Engineer: The target is bacterial LinC: MPAYVASKHGVAGLTRAAAMEYAQWGIRVNAVCPGFIRTPMVDLMIREEPQIEPQLAARYPLGRIGNPEEVAEAVVWLCSEAASFVTGHTLVIDGGRTAG

The starting minibinder is: LPSAEVLIPRNEKGIAVIVIIRDDGTINIILYDEDDDDGEVIVITVKSLEQLKKVIRALVKVLKDPKLSKALEEFARLPAQ

This is the structural model for those sequences.
């Protein structure tokens, strides 16, 4: 498992394995993989070095970094009954950065 | 949306664990690394205190973080019974 955890697919694999193991208990296990998010820590970084923001934004097809609310809405949905048949899924919310 | 308390061991270097207890008894466990701005967020949904305890026990075994273990032990002492 260490080599698998070190791979790009490590989180996705752990999520699927846990979802399969715990499904018998009615436990759902999913992951959200956000891109760079404008957190308070990131706000501090940008305040001290404003040039960082356009550099980060250039990495994303949507032309910006994400907001915490955008991640929160995805988490809320995964937690809700609307997602009751969703387990073992890794939801990427990264403004298209990894779509290629 | 969530109407329950948030229990956060948001210490440095560690994985944050947030437990949200909803009015209908559904419990959400959210794991993320506070120091990783584009790190993964794991969302675990359980429907009972029994299932919550099962997940917590597994997390203690997997994570082996002393601060996380201590925070989870304190959560387990809450009078939920």
């Amino acid at each position: 498992m260490p080599a698998y955890v070190a791979s790009k697919h490590g989180v996705a694999g752990l999520t699927r394995a846990a979802a399969m193991e715990y499904a018998q208990w009615g436990i759902r296990v999913n992951a959200v993989c956000p891109g760079f998010i404008r957190t308070p820590m990131v706000d501090l970084m940008i305040r001290e070095e404003p040039q960082i923001e356009p550099q980060l934004a250039a990495r994303y097809p949507l032309g910006r970094i994400g907001n915490p609310e955008e991640v929160a809405e995805a988490v809320v949905w995964l937690c809700s009954e609307a997602a009751s048949f969703v387990t073992g899924h890794t939801l990427v919310i990264d403004g298209g950065r990894t779509a290629g | 949306l969530p109407s329950a308390e948030v229990l956060i061991p948001r210490n440095e270097k560690g994985i944050a664990v947030i437990v949200i207890i909803r009015d209908d008894g559904t419990i959400n466990i959210i794991l993320y690394d506070e120091d990783d701005d584009d790190g993964e967020v794991i969302v675990i949904t359980v429907k009972s205190l029994e299932q919550l305890k099962k997940v917590i026990r597994a997390l203690v075994k997997v994570l082996k973080d002393p601060k996380l273990s201590k925070a989870l032990e304190e959560f387990a002492r809450l009078p939920a019974q």

Analyst: All structures and binding effects here are computed, not measured.

Engineer: What is the expected binding outcome of Q51R in the binder?

Analyst: Probably diminished binding. Q51, on the binder's helix, hydrogen-bonds to the backbone of target W25 and rests against W25 and I27. The longer, charged arginine may not fit there, though the variant cannot be placed reliably. The starting design remains the running best.

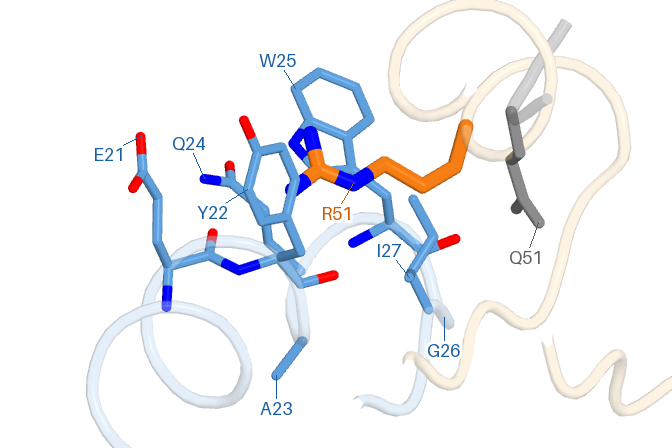
Q51R laid onto the earlier pose, with the old side chain gray, the new one orange, and target residues including W25 and I27 blue. Each close-up shows one of several predicted models, with close polar atoms joined by dashes; the text goes by what most predictions agree on, which may be fewer bonds.

Engineer: Does R22I improve binding to the target?

Analyst: No, it makes predicted binding far worse. R22, on the binder's second strand, only grazes target C79, which hardly explains the loss, and the variant has no dependable docking position. R22 stays.

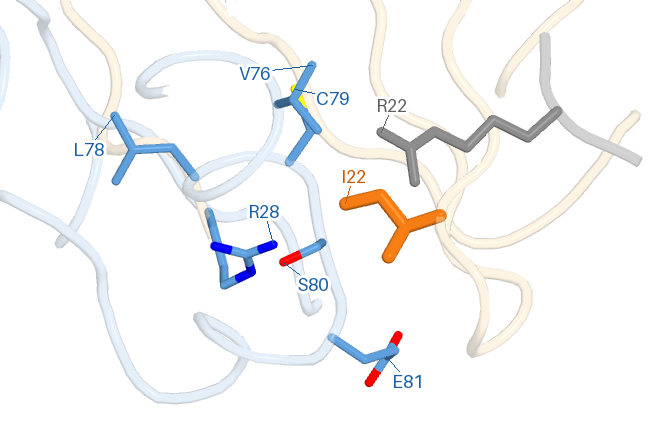
R22I laid onto the earlier pose, near target C79 and E81.

Engineer: Would the V41I variant be preferred over the running best?

Analyst: Yes, it is predicted to bind better. On the binder's fourth strand, either residue makes a backbone hydrogen bond with target V32. Isoleucine suits a strand and adds a little nonpolar surface, but no new contact explains the gain. V41I is kept.

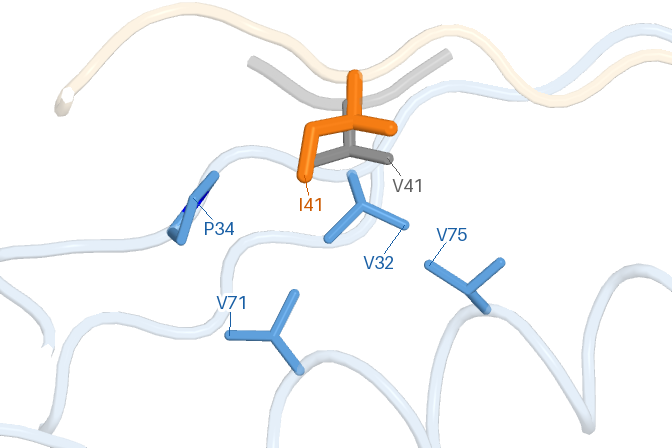
V41I beside target V32, V71 and V75.

Engineer: After I15E, D38N and A58M, does binding go down?

Analyst: No, it is predicted to go up, and all three carry forward. In the binder, loop residue N38 settles against target F36 and helix residue M58 against target Y22, where their predecessors made only glancing contact. Position 15 makes no lasting contact. Binder I42 gains target V11, while binder K54 loses Y22. Fuller packing on the aromatic rings may help, but no substitution is isolated.

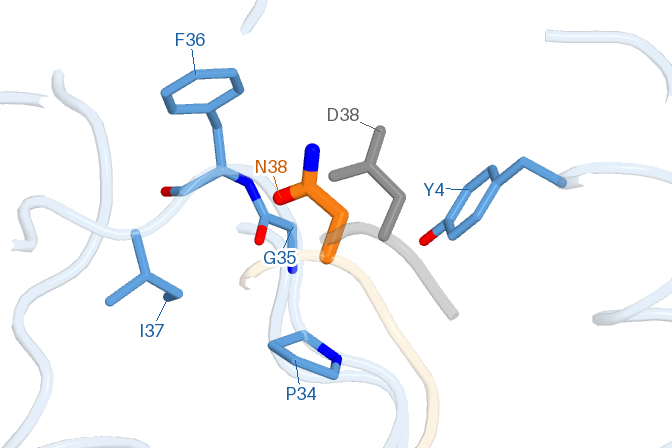
D38N beside target G35, F36 and I37.

Engineer: Do D37P, E40P, I42L and I56L make this a better binder?

Analyst: Yes, by prediction they do, and all four are kept. Binder P37 still touches target T39 without aspartate's hydrogen bond, and P40 keeps target V11 but loses C33. Binder L42 sits more loosely than isoleucine, and position 56 stays off the interface. Binder N38 gains a hydrogen bond to the backbone of target I37, and K54 regains target Y22. The prolines may stiffen the loop in a useful shape.

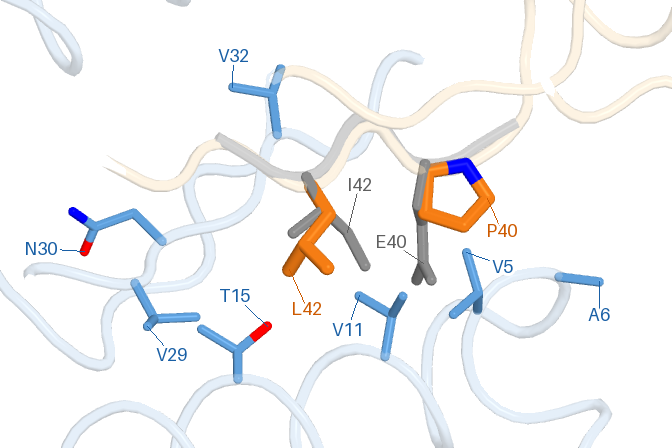
E40P and I42L near target V11, T15 and V29.

Engineer: What is the expected outcome of V43T, Q51R, M58R and L63Y?

Analyst: Probably greatly diminished binding, so none is kept. No reliable complex emerges. Previously, binder V43 lay against target V75 and L78, M58 against target Y22, and Q51 against target W25 and I27, while L63 had no steady partner. Adding polarity and charge at these largely nonpolar patches is a plausible cause, and Q51R is already unfavorable alone.

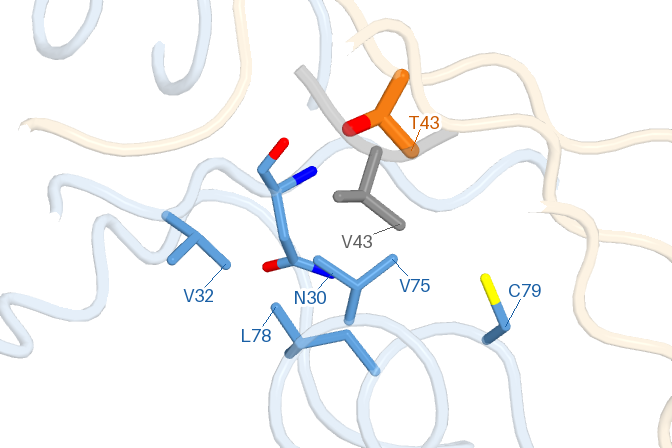
V43T laid onto the earlier pose, near target N30, V75 and L78.

Engineer: Do D33N and K54R improve binding?

Analyst: Yes, in the prediction, and this design becomes the running best. Binder R54 lies against target Y22 and W25, as lysine did, and position 33 has no steady contact either way. Arginine's flat, charged end suits aromatic rings, but removing the negative charge at 33 could also matter.

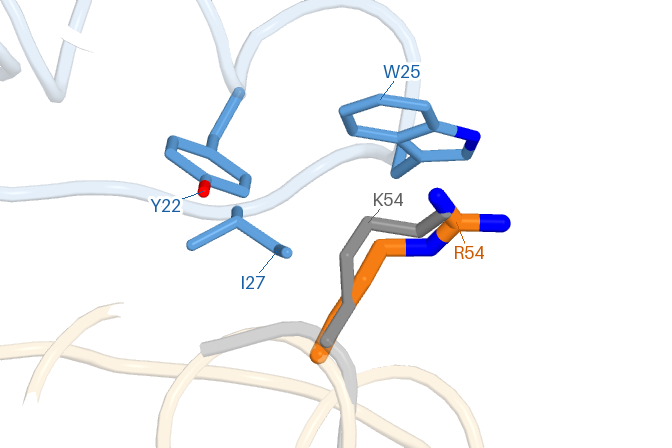
K54R beside target Y22 and W25.

Engineer: Would a design with E5K, N11S and T26I be preferred?

Analyst: No, the running best is predicted to bind far better and stays. Binder positions 5 and 11 remain off the interface. On the third strand, I26 now meets target E81, whereas threonine had no steady contact. A nonpolar group crowding a carboxylate may be costly, though this design cannot separate the three substitutions.

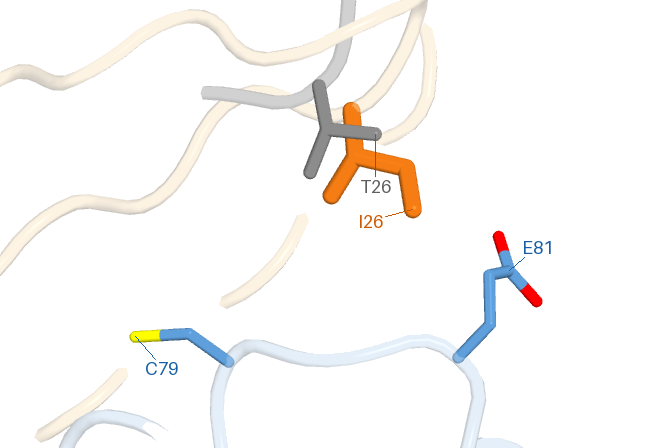
T26I near target C79 and E81.

Engineer: After T26I, K61R and A80L, does binding go down?

Analyst: Yes, modelled binding goes down, and the set is dropped. None of these binder positions had a steady contact. Now I26 again meets target E81, R61 hydrogen-bonds to target Y22, and L80 stays free. Suspicion falls on T26I, which this design shares with the previous one.

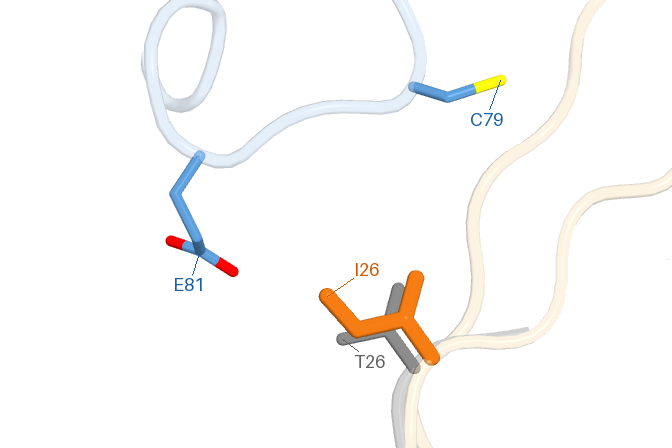
T26I with target C79 and E81.

Engineer: Do I41N, I44L and Q51N make this a better binder?

Analyst: No, a far worse one by prediction, so they are discarded. Binder N41 keeps the backbone bond to target V32 but loses isoleucine's contact with target V75, present in the running best. Binder L44 still touches target V29, N51 retains glutamine's contacts, and L42 gains target T15. A polar amide facing a hydrophobic patch is a likely cause, though it is not isolated.

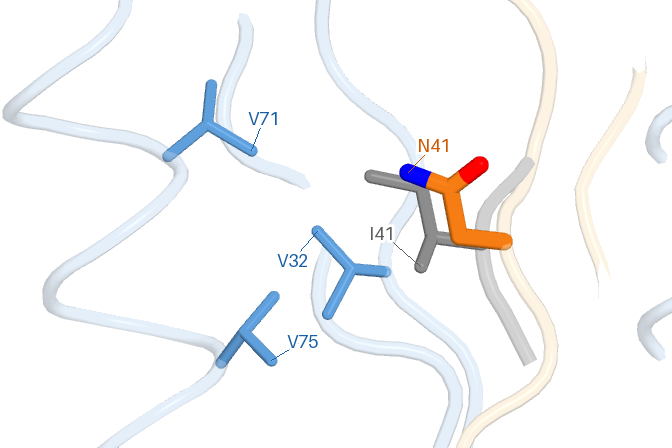
I41N beside target V32, V71 and V75.

Engineer: What is the expected outcome of T26I alone?

Analyst: Probably greatly diminished binding. Binder I26 again presses against target E81, and this time the substitution itself accounts for the loss. It may hinder the carboxylate's access to water while offering no hydrogen bond in return. T26 stays.

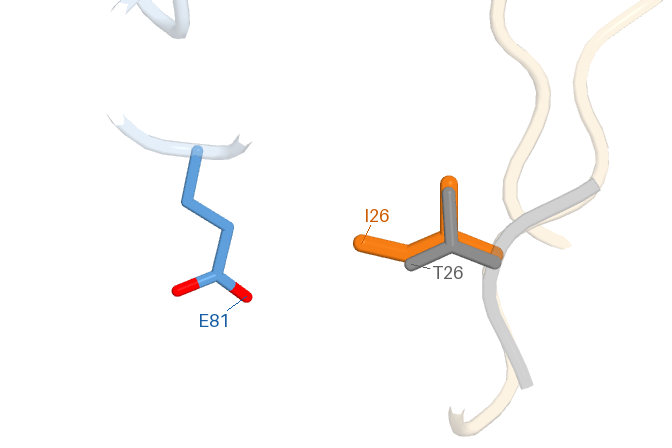
T26I beside target E81.

Engineer: Do L42Y and V55L improve binding?

Analyst: No, they make computed binding far worse, and neither is kept. Binder Y42 reaches target V11, L14 and A31, where leucine sat loosely, but binder V62 loses L14, and L55 only brushes target I27, which valine packed against. Binder N28 gains a hydrogen bond to the backbone of target C79, while binder D24 nears the like-charged target E81. The added bulk may shift the binder, costing more than the new contacts repay.

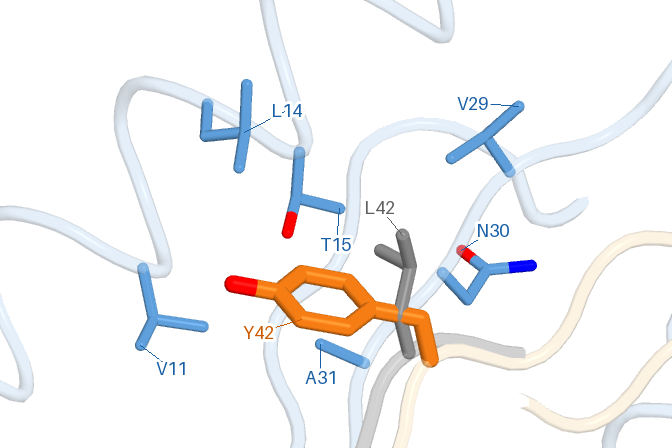
L42Y among target V11, L14 and A31.

Engineer: Would a design with P37T, I41Y, V43D and M58R be preferred?

Analyst: No, the running best is expected to bind far better and is retained. The variant cannot be positioned with confidence. Before, binder P37 touched target T39, M58 touched target Y22, and I41 and V43 both covered target V75. Burying aspartate there is probably costly, but all four could contribute.

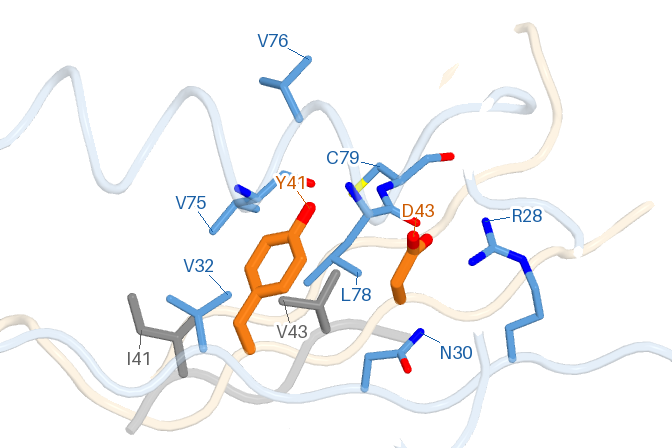
V43D and I41Y laid onto the earlier pose, near target V32, V75 and L78.

Engineer: After K61R alone, does binding go down?

Analyst: No, predicted binding stays about level. Binder R61 hydrogen-bonds to target Y22, whereas lysine had no steady partner. The bond may do little more than replace one with water. K61 stays.

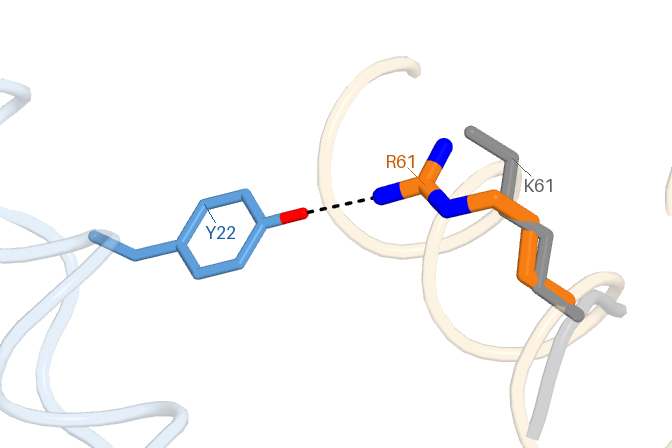
K61R beside target Y22.

Engineer: Do N28R, I30F, P37K and R54Q make this a better binder?

Analyst: No, a worse one in the prediction, so none carries forward. Binder R28 keeps target C79, F30 adds C79 to its contact with target V75, and Q54 keeps target Y22 and W25. Binder I41 and L42 also gain packing. However, K37 loses proline's contact with target T39, and binder Q51 stops packing against W25. Those losses may outweigh the gains.

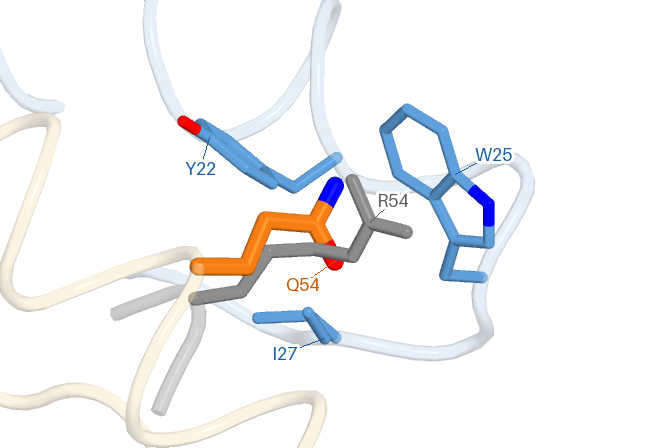
R54Q beside target Y22, W25 and I27.

Engineer: What is the expected outcome of I30L, N38S and K47F?

Analyst: Probably unchanged binding, so the running best stands. Binder L30 keeps target V75. S38 retains the bond to target I37 and trades packing against target G35 and F36 for a hydrogen bond to the G35 backbone. F47 gives up lysine's salt bridge with target E81 and only skims target G26, while binder L42 gains target T15. The effects may be small or may cancel.

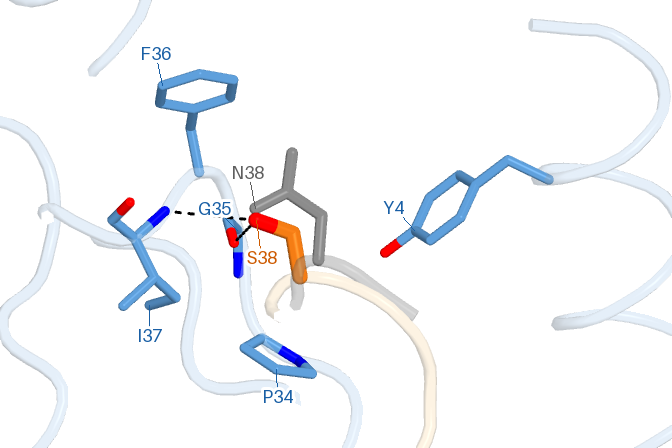
N38S beside target G35, F36 and I37.

Engineer: Do I41V and R54Q improve binding?

Analyst: No, they are predicted to be roughly neutral and are not adopted. Binder V41 keeps its backbone bond to target V32 but loses target V75. Q54 still lies against target Y22 and W25, while binder Q51 loses its W25 packing. The contacts do not explain why undoing the earlier V41I gain costs so little in this pairing.

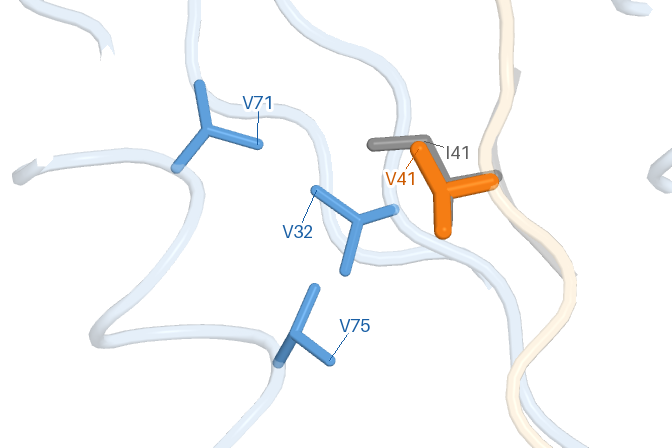
I41V beside target V32, V71 and V75.

Engineer: Which design is best overall?

Analyst: The one carrying I15E, D33N, D37P, D38N, E40P, V41I, I42L, K54R, I56L and A58M. It is predicted to bind far better than the start, with a confidently modelled interface. Its sequence is: LPSAEVLIPRNEKGEAVIVIIRDDGTINIILYNEDDPNGPILVITVKSLEQLKRVLRMLVKVLKDPKLSKALEEFARLPAQ

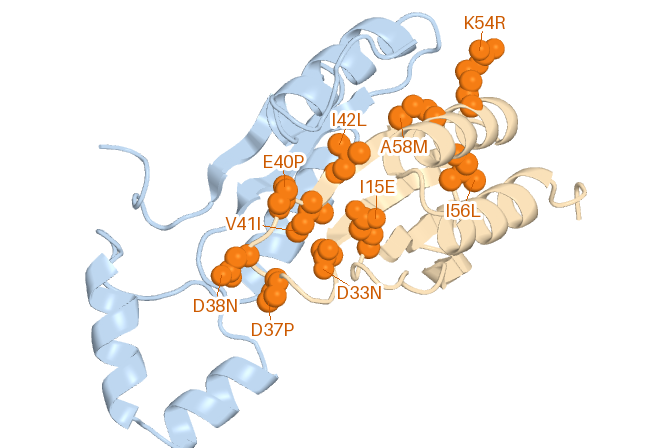
The final complex, with the target pale blue, the binder pale orange, and side chains that differ from the start as orange spheres.

Engineer: What does this target want from a binder?

Analyst: The predictions favor a strand whose positions 41, 43 and 45 pair through the backbone with target V32, N30 and R28. Modest nonpolar side chains surround that pairing: binder I30, I41 and V43 cover target V75, I44 meets target V29, and V46 and V55 meet target I27.

On the binder's helix, they favor glutamine at 51, bonded to the backbone of target W25, and long side chains such as R54 and M58 against target Y22. In the loop, the favored design sets P37, N38 and P40 against target T39, F36 and V11 respectively, though the substitutions kept in the helix and loop all arrived in groups.

The predictions disfavor isoleucine at binder positions 22 and 26 and arginine at 51, each on its own. From combined substitutions, they also argue against polar residues at 41 and 43, arginine at 58, and extra bulk at 42 and 55. An added contact alone does not ensure better predicted binding.